Nanobody design against 3-methyl-2-oxobutanoate hydroxymethyltransferase

Target, from Mycobacteriaceae: MRVIALDGGARAIIERLSSQPWGCARFLSVAEPRRNAEEQDWVSLLDTDGAVSSLAEELAAADVVVMVATTGGDAAAASIIGAASTVRAIMTAGVVVREGAAASQTVAVLRPLARVLVVSGHEEDVSDLLSALRA

Starting nanobody, numbered sequentially rather than by an antibody scheme: QVQLQESGGGLVQPGGSLRLSCIASGRTSGISEMGWFRQVPGKERTFVSGIDVKNGVTYYVNSVKGRFTISRDRAKNTVYLQMNSLKPEDTAVYYCAARERGTRDSYWGQGTQVTVSS

Modelled complex:
Amino acid sequence: MRVIALDGGARAIIERLSSQPWGCARFLSVAEPRRNAEEQDWVSLLDTDGAVSSLAEELAAADVVVMVATTGGDAAAASIIGAASTVRAIMTAGVVVREGAAASQTVAVLRPLARVLVVSGHEEDVSDLLSALRA
Amino acid sequence: QVQLQESGGGLVQPGGSLRLSCIASGRTSGISEMGWFRQVPGKERTFVSGIDVKNGVTYYVNSVKGRFTISRDRAKNTVYLQMNSLKPEDTAVYYCAARERGTRDSYWGQGTQVTVSS
Repeated sequence: MRVIALDGGARAIIERLSSQPWGCARFLSVAEPRRNAEEQDWVSLLDTDGAVSSLAEELAAADVVVMVATTGGDAAAASIIGAASTVRAIMTAGVVVREGAAASQTVAVLRPLARVLVVSGHEEDVSDLLSALRA
Repeated sequence: QVQLQESGGGLVQPGGSLRLSCIASGRTSGISEMGWFRQVPGKERTFVSGIDVKNGVTYYVNSVKGRFTISRDRAKNTVYLQMNSLKPEDTAVYYCAARERGTRDSYWGQGTQVTVSS
């Protein structure tokens, strides 16, 4: 399982979750754009120690992808991660913890991609979803 | 480092086809992915298609899925983008791109213009 935070709020959530003994979960974050660039670049992933990996490398070892977002989720990254997961027959799920206009863009991208999508005000729904998917 | 050179752009009518090529040279052994991005003047550059260098798995944005095909010739260090059923919305500068393994470093070509117009 790969758990991917799409924004800083989601990164904080998954960092707290990563301190727990998960059997088969790897926690990752989408790296922030360099130099405030407005142009899209390759999706870069960081583990909880800040080590860099590519989306292709992580998906080669994944059977489930869970994307986590808050109010500022990166909808472009979500779209790319979803496309790459779909062609690999990887099951995709999502949790959007907060509500707001920015979150609705990410929800719109995730809804057709994710087999399970939770839109919630509670970060505990992230841990609940991870527990439900680990089977 | 890695140099990328695109070719194959041009003017084509709607419904037509073009094939883009990208030759990679230099220290290519560290490349994990290659692919294509495009930029419409006045807008942000956006992802189009990618190919995993190791296992050959390809992926596409929804707007081009089923019309565009990315492929790779390992012997020539060349990546292709076959573009079929072209639409005016596909008009852009197309950039070849490569992603280095284990870093955020990426490499970009100079771009090739694709124009789809009646």

All structures were computed, and every statement about binding rests on a predicted score for the interface, not on a measurement.

Variant 1. G102L ranked far worse than the starting design, which remained the baseline. In the binder's CDR3, G102 had only grazed V52 on a target strand, and with leucine the complex could not be modelled with confidence. Glycine takes little room and allows unusual backbone angles, so the loop may have depended on either property.

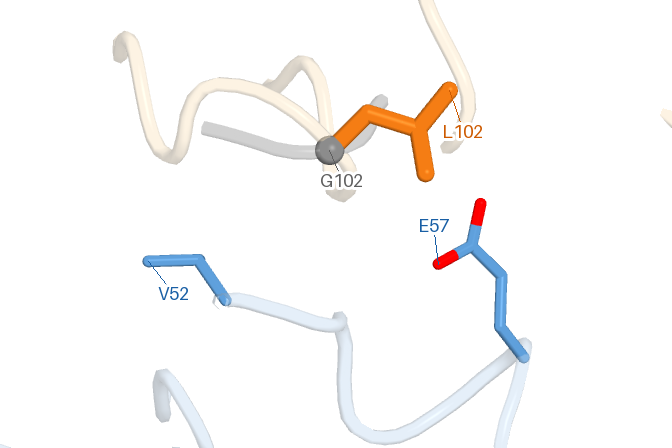
G102L near target V52 and E57, with the variant laid onto the earlier design's pose; in close-ups the old side chain is gray, the new one orange and target residues blue. The close-ups each come from a single predicted structure, whose polar contacts are dashed; the discussion ignores those that don't recur across predictions.

Variant 2. With E33W/T58K/A98M, predicted affinity decreased sharply, and the baseline stood. Binder E33 in CDR1 had packed against target W42 and A56, while T58 in CDR2 and A98 in CDR3 lightly touched target V87 and W42, respectively. All three replacements added bulk, but no reliable pose emerged to show which was responsible.

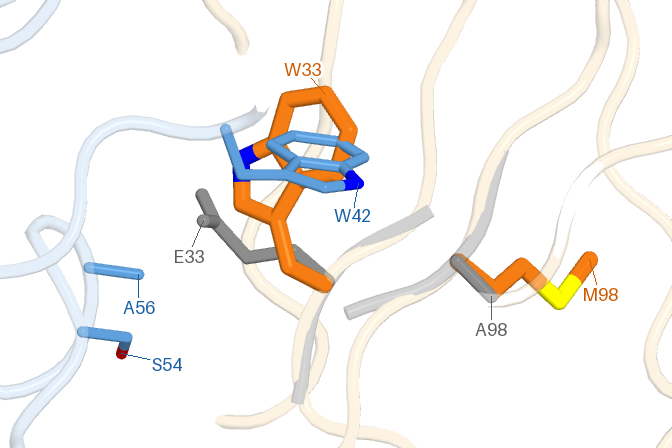
E33W and A98M near target W42, S54 and A56, with the variant laid onto the earlier design's pose.

Variant 3. R99K, in CDR3, was superior by the score and became the baseline. Lysine kept arginine's packing on target W42 and S44 and its hydrogen bond to S44, but gave up the contact with S54 and the bonds to the backbone of V43 and S53. Elsewhere, binder V57, Y59 and R101 gained packing on target V87, A83 and E57, respectively. The slimmer cation may have let the neighbouring loops settle more closely, outweighing the lost hydrogen bonds.

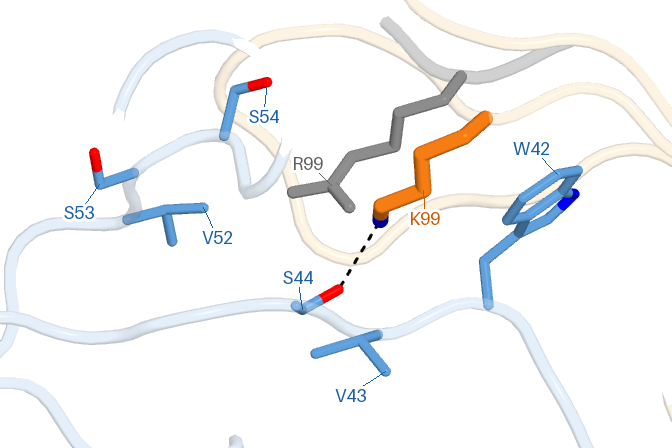
R99K with target W42, V43, S44, V52, S53 and S54.

Variant 4. E33Y ranked far below the baseline and was not kept. The binder's glutamate had lain against target W42 and A56, and the tyrosine variant had no dependable pose. An aromatic ring could in principle suit such nonpolar neighbours, so the contacts did not explain the result.

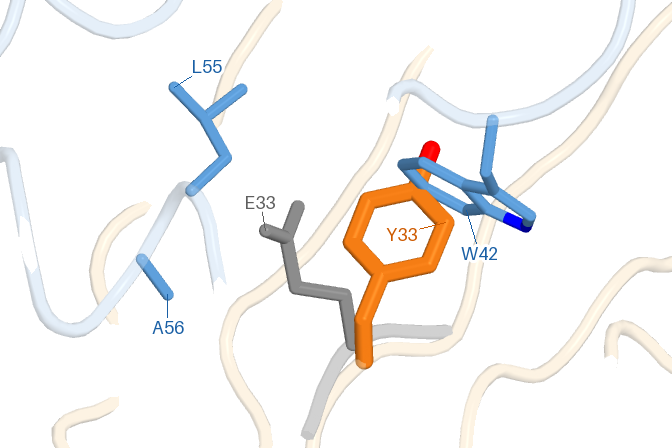
E33Y near target W42, L55 and A56, with the variant laid onto the earlier design's pose.

Variant 5. D52E left predicted affinity essentially unchanged, so the baseline kept D52. This CDR2 aspartate formed a salt bridge with R88 on a target helix, and glutamate preserved it while also reaching target A56. However, binder E33 lost its packing on A56, and binder V57 lost target V87 and R88. Either acid could evidently pair with the arginine, and the extra length brought no net benefit.

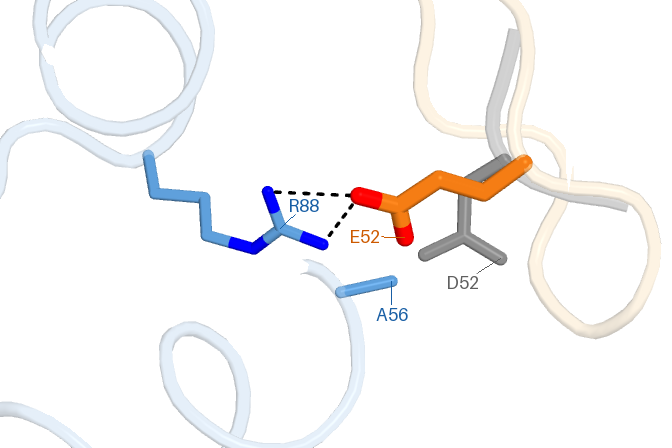
D52E with target A56 and R88.

Variant 6. E33I/A97Y/K99V was much inferior by the score and was dropped. All three original binder residues had packed on target W42, with K99 also hydrogen bonding to target S44. Valine cannot make that side-chain bond, and tyrosine at CDR3 position 97 may have crowded the tryptophan. Without a trustworthy pose, these causes could not be separated from the change at position 33.

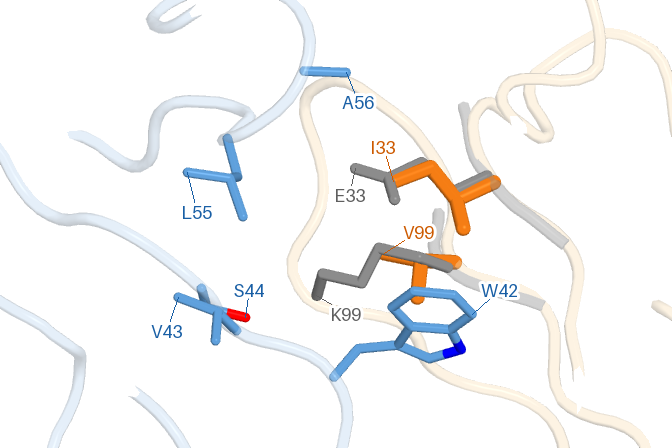
K99V and E33I near target W42, V43, S44, L55 and A56, with the variant laid onto the earlier design's pose.

Variant 7. Predicted affinity increased with G30S/V57F/Y59F, and all three replacements entered the baseline. In CDR2, F57 packed on target V87 and R88 as valine had, while F59 kept tyrosine's contacts with target A83, A84 and V87 and added W42. Binder position 30 in CDR1 made no steady contact either way, and framework Q39 gained a hydrogen bond to target E39. The phenyl rings plausibly suited this largely nonpolar helix face, though no replacement was tested alone.

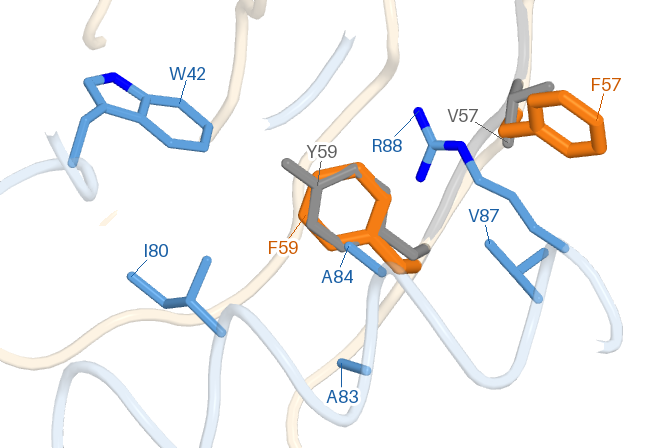
Y59F and V57F with target W42, I80, A83, A84, V87 and R88.

Variant 8. F57Y/F59L/G102N ranked worse, leaving the baseline in place. Binder Y57 retained the contacts with target V87 and R88, but leucine at binder position 59 held only A83 and A84, losing W42 and V87. Binder N102 merely brushed target V52, S53, S54 and E57, and binder R104 gained packing on target R34. Leucine's shorter reach was a plausible cause, although the other replacements may have contributed.

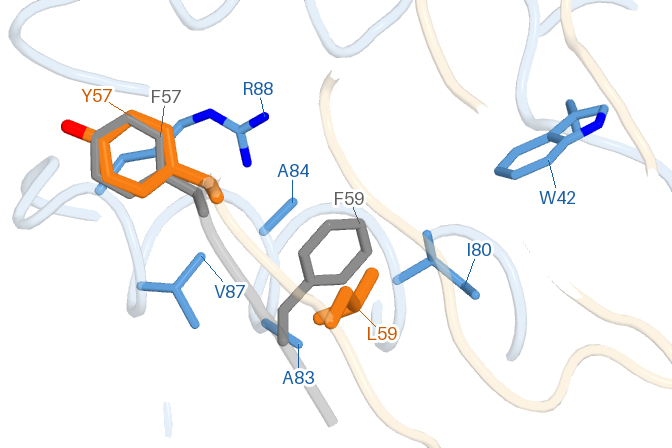
F59L and F57Y with target W42, I80, A83, A84, V87 and R88.

Variant 9. G35F brought a large decrease in predicted affinity and was set aside. The glycine, at the end of CDR1, had scarcely touched target W42, whereas phenylalanine packed on target V43. Binder F47 gained target A83, but binder E33 lost W42, F37 lost Q40, and Q39 lost its hydrogen bond to E39. The ring probably took up room that the target loop needed.

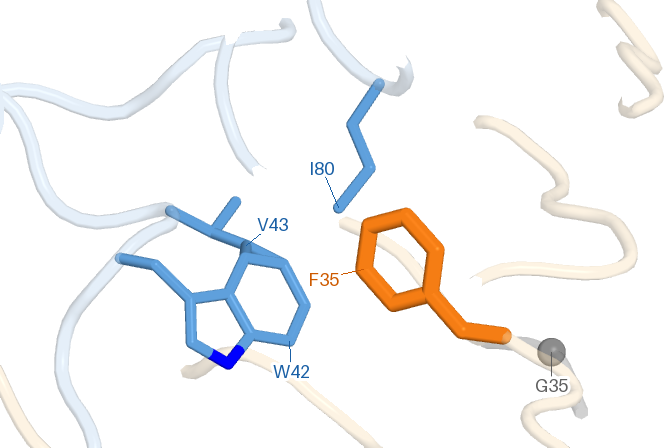
G35F with target W42, V43 and I80.

Variant 10. By the score, D52Y/N55T/F59Y was far inferior, and none of these CDR2 replacements was retained. Binder Y52 packed on target A56 in place of the salt bridge to R88, T55 lost asparagine's faint touch on target A60, and Y59 no longer met target W42. Binder E33 also lost target A56, and binder R101 lost both its packing and its salt bridge with target E57. The loss of charge pairing offered a likely explanation.

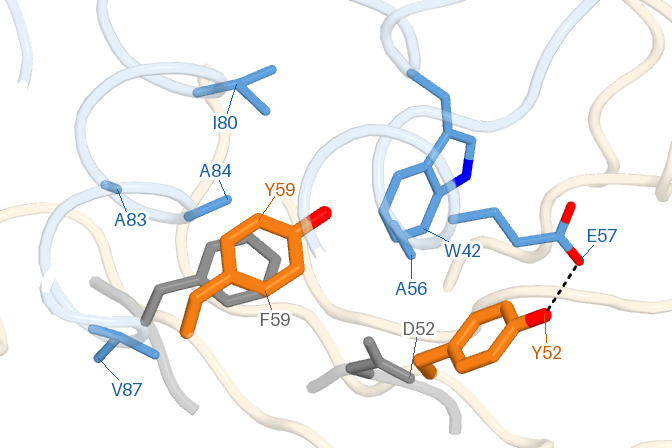
F59Y and D52Y with target W42, A56, E57, I80, A83, A84 and V87.

Variant 11. D52Y alone also ranked far worse, and the baseline held. Tyrosine packed on target A56 and E57 and hydrogen bonded to the latter, while binder R104 gained target R34. Yet the salt bridges from binder positions 52 and 101 were again absent, and binder F57 and F59 lost target V87 and A83, respectively. This replacement was thus enough for a large drop. Together with the tolerated D52E, it suggested that position 52 needed an acid facing target R88.

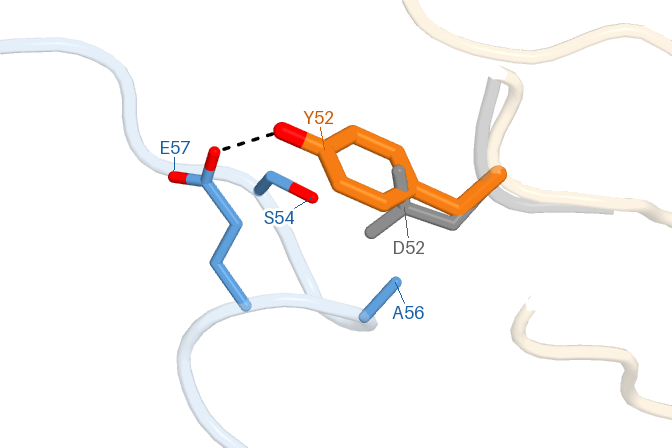
D52Y with target S54, A56 and E57, with the old binder laid onto the new pose.

Variant 12. S29F/E33Y/T58A ranked better and was carried forward as the baseline. Binder Y33 kept glutamate's packing on target W42 and A56 and its hydrogen bond to the A56 backbone, and added target L55. Binder position 29 in CDR1 still lacked a steady contact, and A58 grazed target V87 as threonine had. A ring with a hydroxyl could serve both packing and hydrogen bonding here. However, E33Y alone had ranked far worse in variant 4, so its fit apparently depended on the accompanying replacements or on those adopted in variant 7.

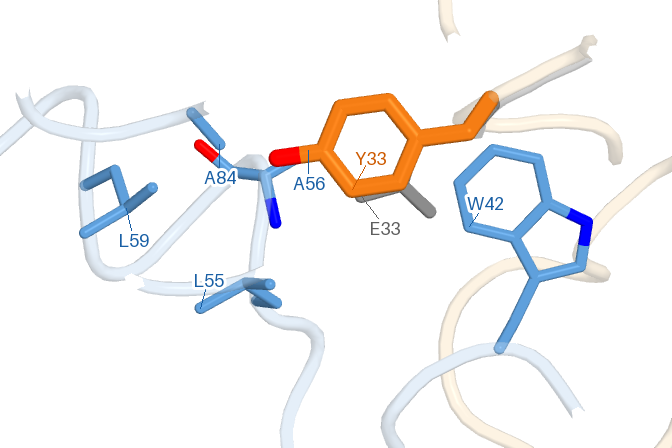
E33Y with target W42, L55, A56, L59 and A84.

Variant 13. Predicted affinity decreased steeply with Y33H/F57L/R101K, which was discarded. No confident model showed what became of the contacts of binder Y33, the packing of binder F57 on target V87 and R88, or the salt bridge from R101 in CDR3 to target E57. Each new side chain was smaller, so lost reach was possible, but none could be singled out.

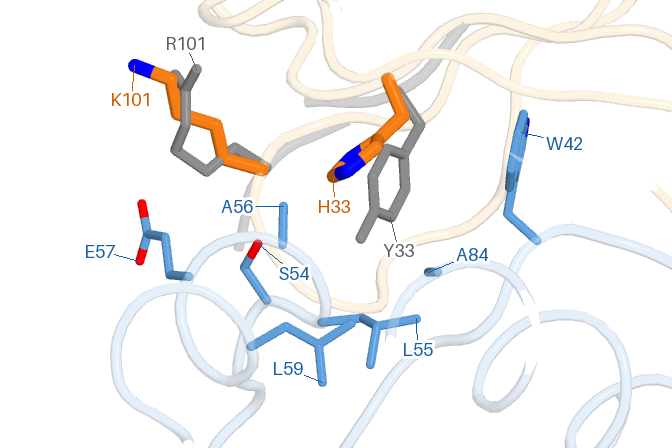
Y33H and R101K near target W42, S54, L55, A56, E57, L59 and A84, with the variant laid onto the earlier design's pose.

Variant 14. Y33L/A98G/S106E proved far inferior by the score, so the baseline was unchanged. Leucine lacked the hydroxyl of binder Y33, and glycine removed the methyl group of binder A98, which had just touched target W42. Binder S106 in CDR3 had hydrogen bonded to target D41, an acid that glutamate might repel. The pose was too uncertain to test these ideas.

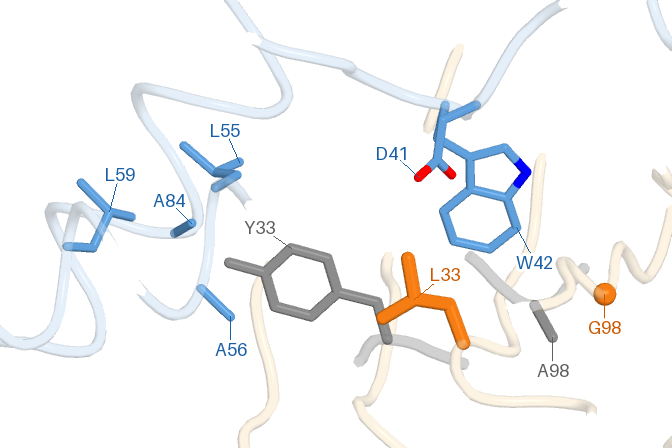
Y33L and A98G with target D41, W42, L55, A56, L59 and A84.

Variant 15. Y33R/G102Q/S106Y ranked much worse and was not adopted. Arginine put a positive charge where binder Y33 had packed on target W42, L55 and A56. Glutamine added bulk where binder G102 had skimmed target V52 and S54, and tyrosine displaced the small serine bonded to target D41. No convincing pose was obtained, and any of the three could have been responsible.

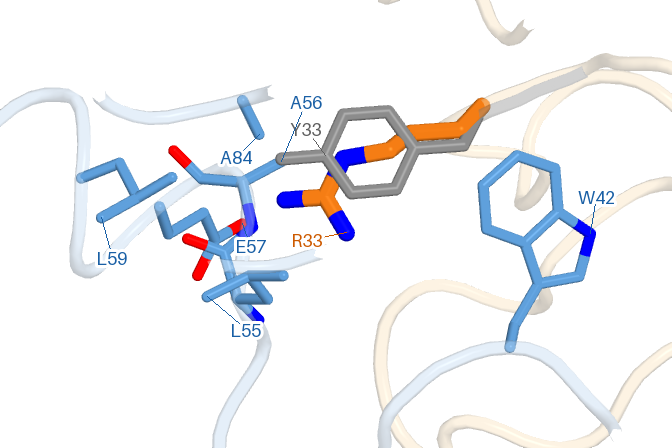
Y33R near target W42, L55, A56, E57, L59 and A84, with the variant laid onto the earlier design's pose.

The best design overall was variant 12, carrying S29F/G30S/E33Y/V57F/T58A/Y59F/R99K. It ranked far better than the start, and its interface was predicted with confidence.

Final nanobody: QVQLQESGGGLVQPGGSLRLSCIASGRTFSISYMGWFRQVPGKERTFVSGIDVKNGFAFYVNSVKGRFTISRDRAKNTVYLQMNSLKPEDTAVYYCAAKERGTRDSYWGQGTQVTVSS

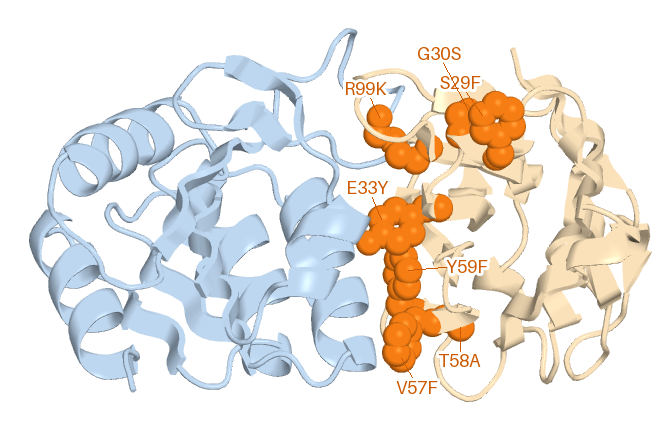
The whole final complex, with the target pale blue, the binder pale orange and the side chains that differ from the start as orange spheres.

The predictions favor a binder that surrounds target W42, here with Y33, F37, F47, F59, A97 and the aliphatic stem of K99. They favor phenylalanines at binder positions 57 and 59 against the helix bearing target A83, A84, V87 and R88, although these arrived together, and tyrosine at 33 only in the later sequence context. The preferred polar partners are an acid at binder position 52 for target R88, lysine at 99 for S44, arginine at 101 for E57 and serine at 106 for D41, the last two never having been varied alone. Binder framework residues E44, R45 and W108 also held the target loop from E38 to D41. The predictions argue against bulky replacements of binder G35 or G102, and against trading the salt bridge at position 52 for aromatic packing.